A binder to this site on the phosphopantetheine binding protein from Eubacteriales faced a mixed chemical problem: covering hydrophobic side chains on a largely helical surface while compensating the neighbouring carboxylates and arginine for lost water. The binder was an antibody Fv. All structures and binding effects were computed rather than measured.

Target sequence: MQLTDDMILSLIANACGTPRALEEGMDLIESGLMDSLARITLFEGLEDLGVELSPTQLAPDALRSAPAILAAVHAAL

Starting Fv: VH: QVQLVQSGAEVKKPGASVKVSCKAFGYTFTRHILHWVRQAPGQGLEWVGWILPNRGKAKYAQKFQGRVTMTRDTSISTAYMELSRLRSDDTAVYYCARLASHGLYDYFDVWGQGTMVTVSS VL: DIQMTQSPSSVSASVGDRVTIACRASQDIGLDLNWYQQRPGKAPQLLIYAASSLYSGVPSRFSGSGSGTDFTLTINSLQPEDFATYYCQQYDWRGFTFGGGTKLEIK

Here is the predicted structure of the unmutated complex.
Amino acid sequence: MQLTDDMILSLIANACGTPRALEEGMDLIESGLMDSLARITLFEGLEDLGVELSPTQLAPDALRSAPAILAAVHAAL
Amino acid sequence: QVQLVQSGAEVKKPGASVKVSCKAFGYTFTRHILHWVRQAPGQGLEWVGWILPNRGKAKYAQKFQGRVTMTRDTSISTAYMELSRLRSDDTAVYYCARLASHGLYDYFDVWGQGTMVTVSS
Amino acid sequence: DIQMTQSPSSVSASVGDRVTIACRASQDIGLDLNWYQQRPGKAPQLLIYAASSLYSGVPSRFSGSGSGTDFTLTINSLQPEDFATYYCQQYDWRGFTFGGGTKLEIK
């Protein structure tokens, strides 16, 4: 299956519980959208799509925005 | 106040199953991941698995894969852990614990009182 | 899997003593390390998260340090209520690993 950016963006919105997670300039950490539930939902969803991100290898800011998450996923492919 | 209240002690024979409940009070049940941790008498803590209460999806430690099932009922804010094909070395106190965070750092901030499960031949 | 090794497995000490407990991870876990206290017959309670951050309501005589693979919990001026078992815990979204515990006993 070919992984697309739209699939990753949908996972982010679903994990955070709102499409507002994808708004330009949204800080997922300061807004509280990237809480522990969202992080596990995101990693579990990425694993289901064949992407394994190592939490210990991610920079703290890797989860701060949708573009940063996309970059982290692309780097792991 | 935030509280997790577990079902009472169980005595089982080898080969049976046990289902432990954990009822949540004082917070939005679906917003916190629940974990299960067990402790054999005189021994350390052993992680069993977690459940996403919003989706019902669970993940289990490899040691328990195939023998444990975690479920929940959101209408009564209650999580369940069922362990099958019990052996004497499954004798332990089983705890539920709520995952909380500060920023990106996660920890267990609230624990249930524990449920003693005794498996004797 | 990440292995967490605690040392010592038990320690005898007197009220007023300074006690240090070590925890080692089999690989670099950054600051993703928590400390819990468990009194006999009770559920564990959080003391320290993120290696060195004191949880709300925990007395300041408890402190944590370390990063990467080597971590310590220090209790300054031991009190009677501190005689308990202490566990370190590594966390990762896939699973959590506890150290084997350190039992702190009255001398």

Each mutant was made from, and compared with, the best design so far, the incumbent. Numbering ran sequentially along each chain; residues not assigned to the heavy or light chain belong to the target.

## Mutant 1

Heavy-chain H32→V and light-chain S53→T replaced residues with no persistent target contact. Grafting them onto the incumbent left its predicted grip about the same, and they were not kept. Neither new residue engaged the target, which probably explained the indifference.

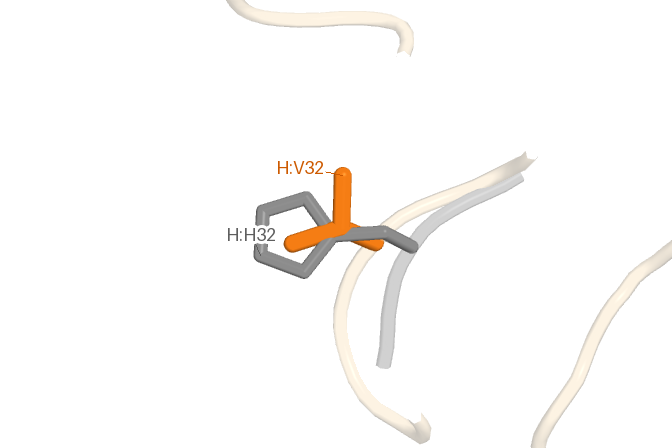
Heavy-chain H32→V, with the old side chain gray and the new orange; target residues, blue in close-ups, were too distant to draw. These views use one predicted model apiece and draw its polar contacts as dashes; a bond that most other predictions lack is treated as absent in the text.

## Mutant 2

Heavy-chain T30→Y and D106→Y replaced a threonine that grazed L37 and an aspartate salt-bridged to R39. With both, the binder was expected to bind far less tightly. No reliable complex emerged; lost charge pairing or added bulk may have been responsible.

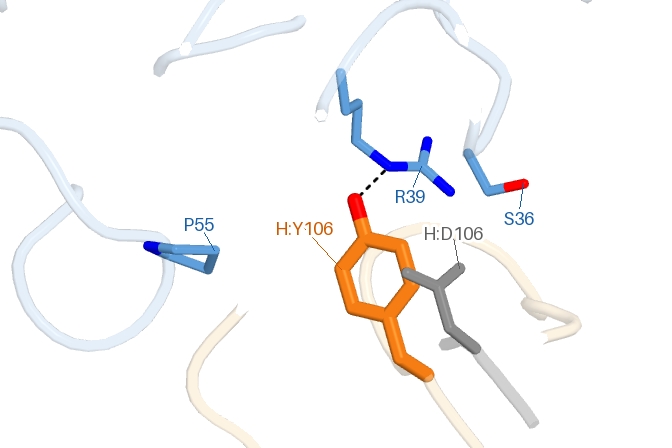
Heavy-chain D106→Y beside target S36, R39 and P55.

## Mutant 3

Heavy-chain R55→F altered a marginal contact with T41, and heavy-chain D106→W again replaced the partner of R39. Modelled against the target, this mutant showed a large loss in affinity. Its placement was uncertain, but the missing carboxylate was again a plausible cause.

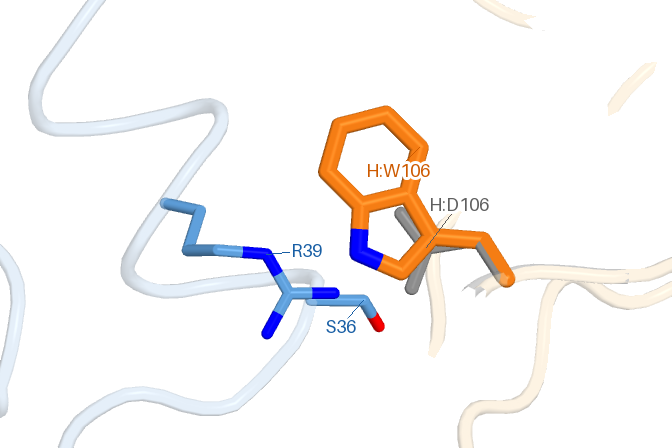
Heavy-chain D106→W, superposed on the incumbent's pose, near target S36 and R39.

## Mutant 4

Heavy-chain R31→I and N54→W replaced an arginine paired with D35 and an asparagine that brushed L37. Introducing them greatly loosened the predicted grip. No dependable geometry was obtained, although isoleucine could not have preserved the salt bridge.

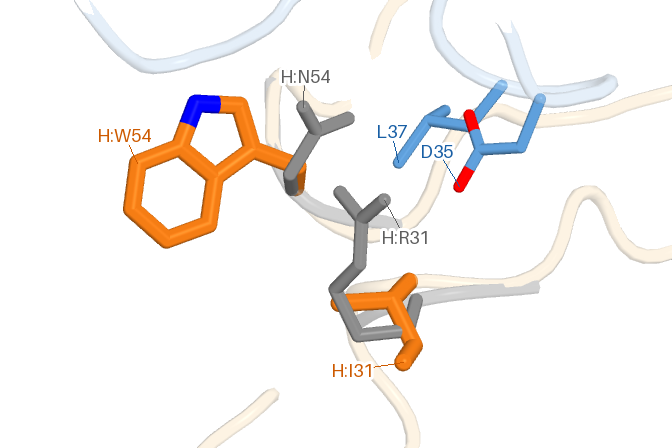
Heavy-chain R31→I and N54→W, superposed on the incumbent's pose, near target D35 and L37.

## Mutant 5

Heavy-chain I33→V shortened a side chain resting on L37 and I40, while heavy-chain G103→P replaced a glycine that scarcely reached R39. With these substitutions, the binder was expected to bind more tightly, and it became the incumbent.

Valine kept both contacts, and proline lay against I29 while its backbone hydrogen-bonded to R39. Heavy-chain L104 left R39, but the heavy-chain backbone gained hydrogen bonds from A100 to target S36 and from H102 to target S36 and R39. Proline may have preorganized CDR-H3, though its contribution was not isolated.

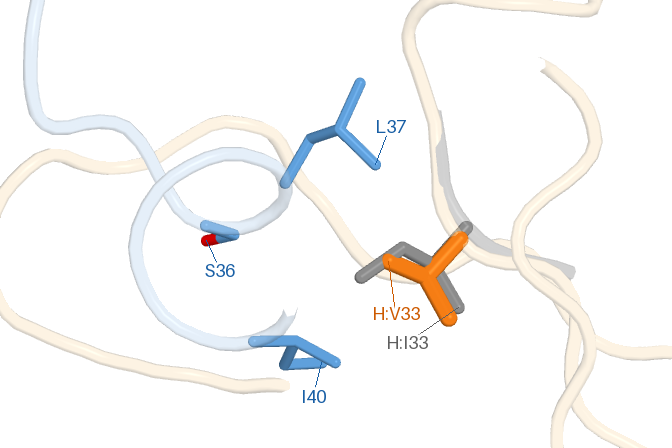
Heavy-chain I33→V beside target S36, L37 and I40.

## Mutant 6

Heavy-chain K57→R exchanged a lysine salt-bridged to E44 and D48, and heavy-chain L104→E a leucine touching P60. Modelling returned essentially no change in affinity, so the incumbent stood. Arginine kept both bridges, suggesting that either cation served, while glutamate merely skimmed R39.

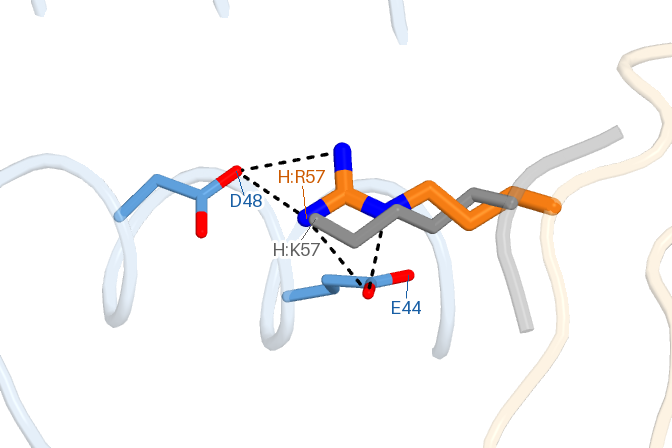
Heavy-chain K57→R beside target E44 and D48.

## Mutant 7

Heavy-chain H102→Q changed a residue whose backbone bonded to S36 and R39; light-chain L31→E changed one without lasting contact. Grafting them on left the predicted grip much the same, and neither was retained. Glutamine preserved those hydrogen bonds, presumably because they required only the main chain.

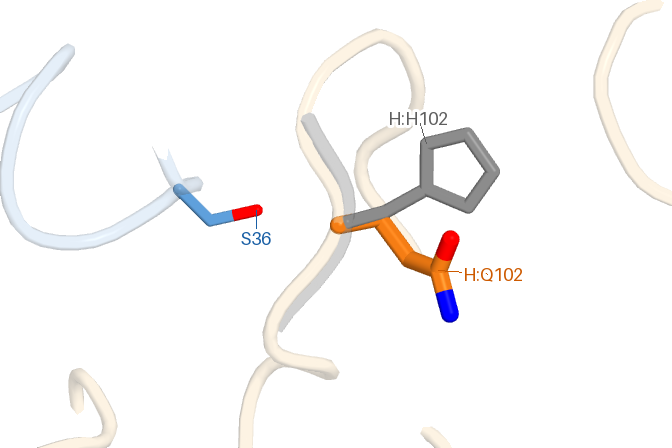
Heavy-chain H102→Q beside target S36.

## Mutant 8

Heavy-chain K59→G and Y105→R replaced a lysine paired with E47 and a tyrosine whose backbone bonded to R39. With both, far weaker binding was expected. The complex could not be placed reliably, but deleting a salt bridge and putting a cation near R39 were both plausible penalties.

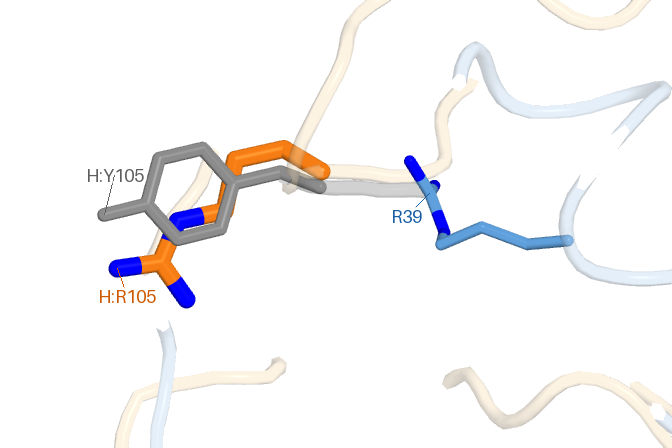
Heavy-chain Y105→R beside target R39.

## Mutant 9

Heavy-chain S101→N replaced a serine in faint contact with D35 and S36, and light-chain W93→Y a tryptophan lying against F43, E44 and E47. The computed result was a gain in affinity, making this the incumbent.

Asparagine hydrogen-bonded to D35 and to the backbone of S36 and L37, while the heavy-chain Y105 backbone gained a bond to S36. Tyrosine contacted I40, F43, E44 and P55 and hydrogen-bonded to E47. Either substitution could have helped by satisfying polar groups at the interface.

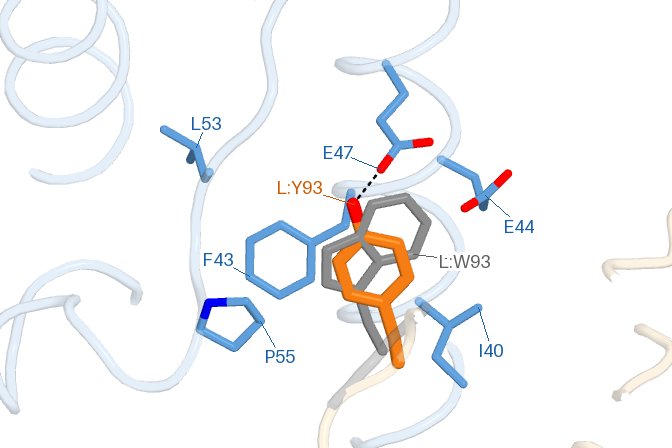
Light-chain W93→Y among target I40, F43, E44, E47 and P55.

## Mutant 10

Heavy-chain H102→L and D106→H changed residues that both engaged S36 and R39, the histidine through its backbone and the aspartate through a hydrogen bond and a salt bridge. Adding them sharply loosened the predicted grip.

Leucine kept backbone bonds only to S36, and heavy-chain R55 lost its bonds to N14. The new histidine hydrogen-bonded to S36 and R39 without a salt bridge, suggesting that hydrogen bonding could not replace the charge.

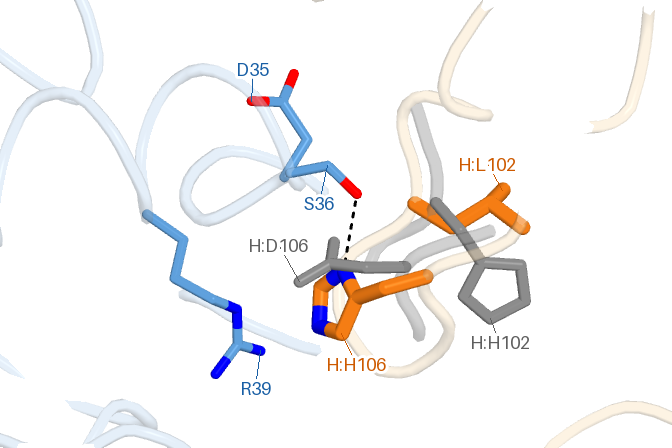
Heavy-chain H102→L and D106→H beside target D35, S36 and R39.

## Mutant 11

Heavy-chain L52→I changed a leucine that grazed L37, I40 and T41; light-chain F96→P changed a residue with no stable contact. With these, the binder was expected to bind more tightly, and both were carried forward.

Isoleucine settled against I40, although heavy-chain V33 lost contact with L37 and light-chain Y93 with E44. Proline stayed clear of the target. Better packing or a reshaped CDR-L3 might have contributed, but the contacts did not clearly explain the gain.

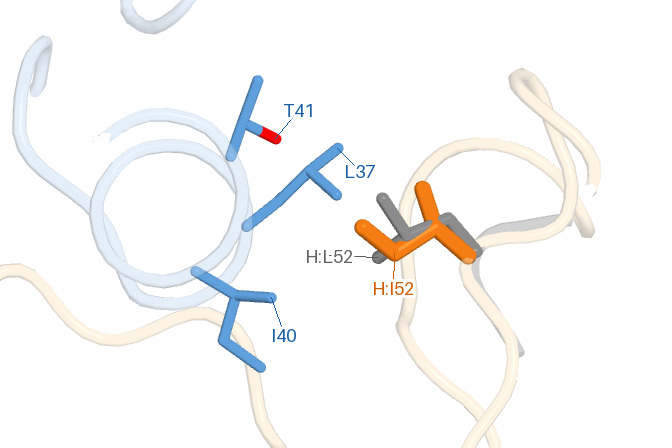
Heavy-chain L52→I beside target L37, I40 and T41.

## Mutant 12

Heavy-chain R55→L and K57→G replaced an arginine that bonded to N14 and rested on T41, and a lysine bridging E44 and D48. Modelled against the target, the mutant lost affinity. Leucine hardly reached T41 and glycine made no lasting contact, so the missing polar interactions were the likely cost.

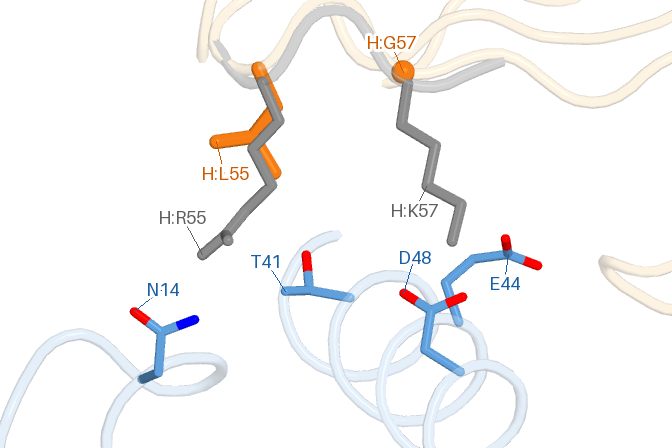
Heavy-chain R55→L and K57→G near target N14, T41, E44 and D48.

## Mutant 13

Heavy-chain H102→K and P103→Q altered residues whose backbones bonded to R39 and, for the histidine, S36. Grafting them on left the predicted grip about unchanged, and the incumbent remained. Those bonds survived, and glutamine engaged I29 and G32, perhaps offsetting contacts lost by heavy-chain L99 and Y105.

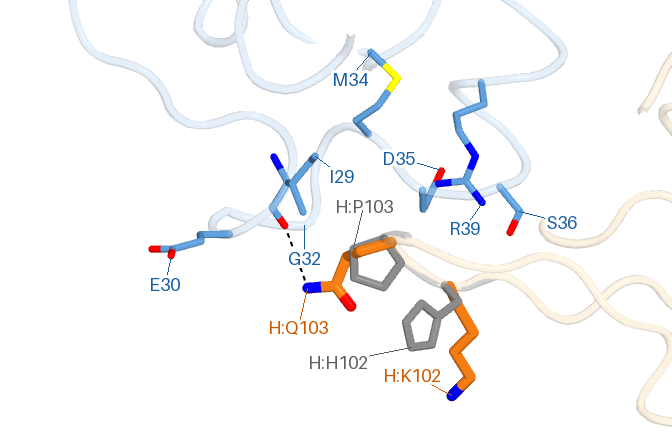
Heavy-chain H102→K and P103→Q near target I29, G32, S36 and R39.

## Mutant 14

Heavy-chain K59→Y replaced the partner of E44 and E47, and light-chain R94→Y an arginine paired with E52 and bonded to S54. With both, the binder was expected to bind much less tightly. The heavy-chain tyrosine only brushed E47, the light-chain tyrosine met F43 and P55, and heavy-chain K57 lost its bridge to D48. Aromatic packing apparently could not replace charge complementarity.

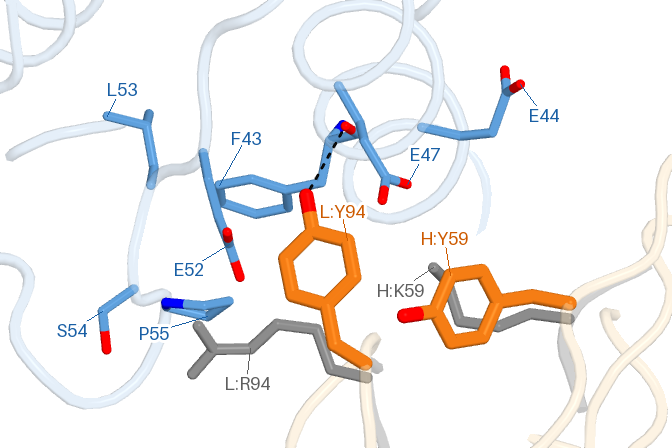
Heavy-chain K59→Y and light-chain R94→Y near target F43, E44, E47, E52 and P55.

## Mutant 15

Heavy-chain R31→D reversed a charge paired with D35, and heavy-chain V33→T put a hydroxyl into a side chain touching I40. Modelling indicated a large loss in affinity. Both new residues only grazed L37, and threonine also I40. Repulsion from D35 and poorer hydrophobic contact were likely but inseparable causes.

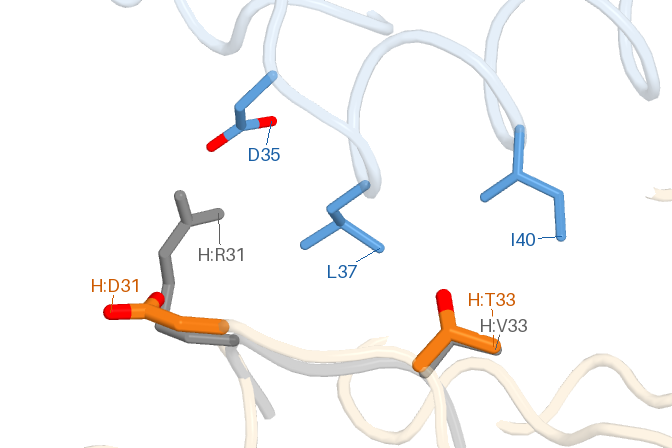
Heavy-chain R31→D and V33→T beside target D35, L37 and I40.

## Mutant 16

Heavy-chain D106→S replaced the partner of S36 and R39, and light-chain Y93→F a tyrosine that bonded to E47 and lay against I40, F43 and P55. Introducing them loosened the predicted grip. Serine hydrogen-bonded to both partners without a salt bridge, phenylalanine kept most packing but lost E47, and heavy-chain N101 lost its bond to D35. Any of these polar losses could have mattered.

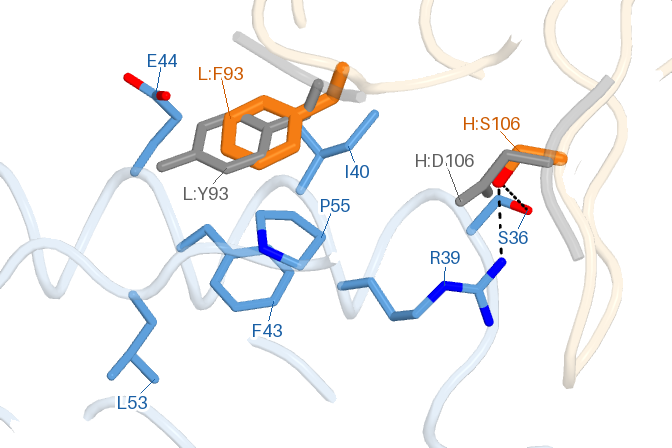
Heavy-chain D106→S and light-chain Y93→F near target S36, R39, I40, F43 and P55.

## The preferred interface

Mutant 11 was the best design overall, predicted to bind far better than the start. It carried heavy-chain I33→V, L52→I, S101→N and G103→P with light-chain W93→Y and F96→P.

Final Fv: VH: QVQLVQSGAEVKKPGASVKVSCKAFGYTFTRHVLHWVRQAPGQGLEWVGWIIPNRGKAKYAQKFQGRVTMTRDTSISTAYMELSRLRSDDTAVYYCARLANHPLYDYFDVWGQGTMVTVSS VL: DIQMTQSPSSVSASVGDRVTIACRASQDIGLDLNWYQQRPGKAPQLLIYAASSLYSGVPSRFSGSGSGTDFTLTINSLQPEDFATYYCQQYDYRGPTFGGGTKLEIK

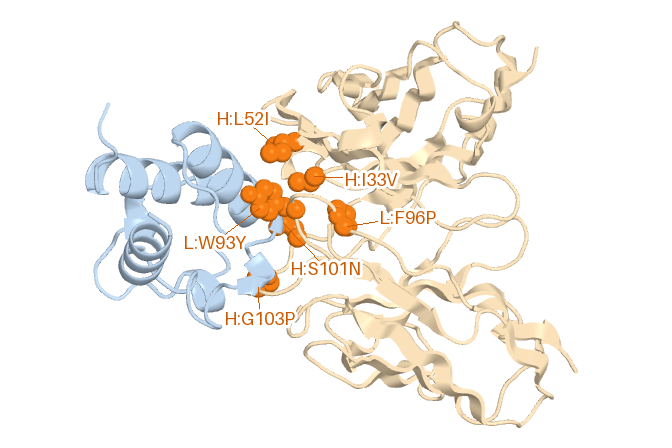
The final complex, with the target pale blue, the binder pale orange and side chains differing from the start as orange spheres.

Although paired substitutions left individual contributions uncertain, the predictions favored complementary charges: heavy-chain R31 opposite D35, cations at heavy-chain 57 and 59 opposite E44, E47 and D48, light-chain R94 opposite E52, and heavy-chain D106 opposite R39. Over I40 they favored hydrophobic heavy-chain V33, W50 and I52, alongside light-chain Y93, a ring that could also hydrogen-bond to E47.

Around target D35 to R39, the models preferred an amide at heavy-chain 101 and a CDR-H3 backbone positioned for hydrogen bonding, with some side-chain latitude at heavy-chain 102 to 104. They argued most consistently against neutralizing or reversing a salt-bridging charge, since every mutant that did so was predicted to bind less well.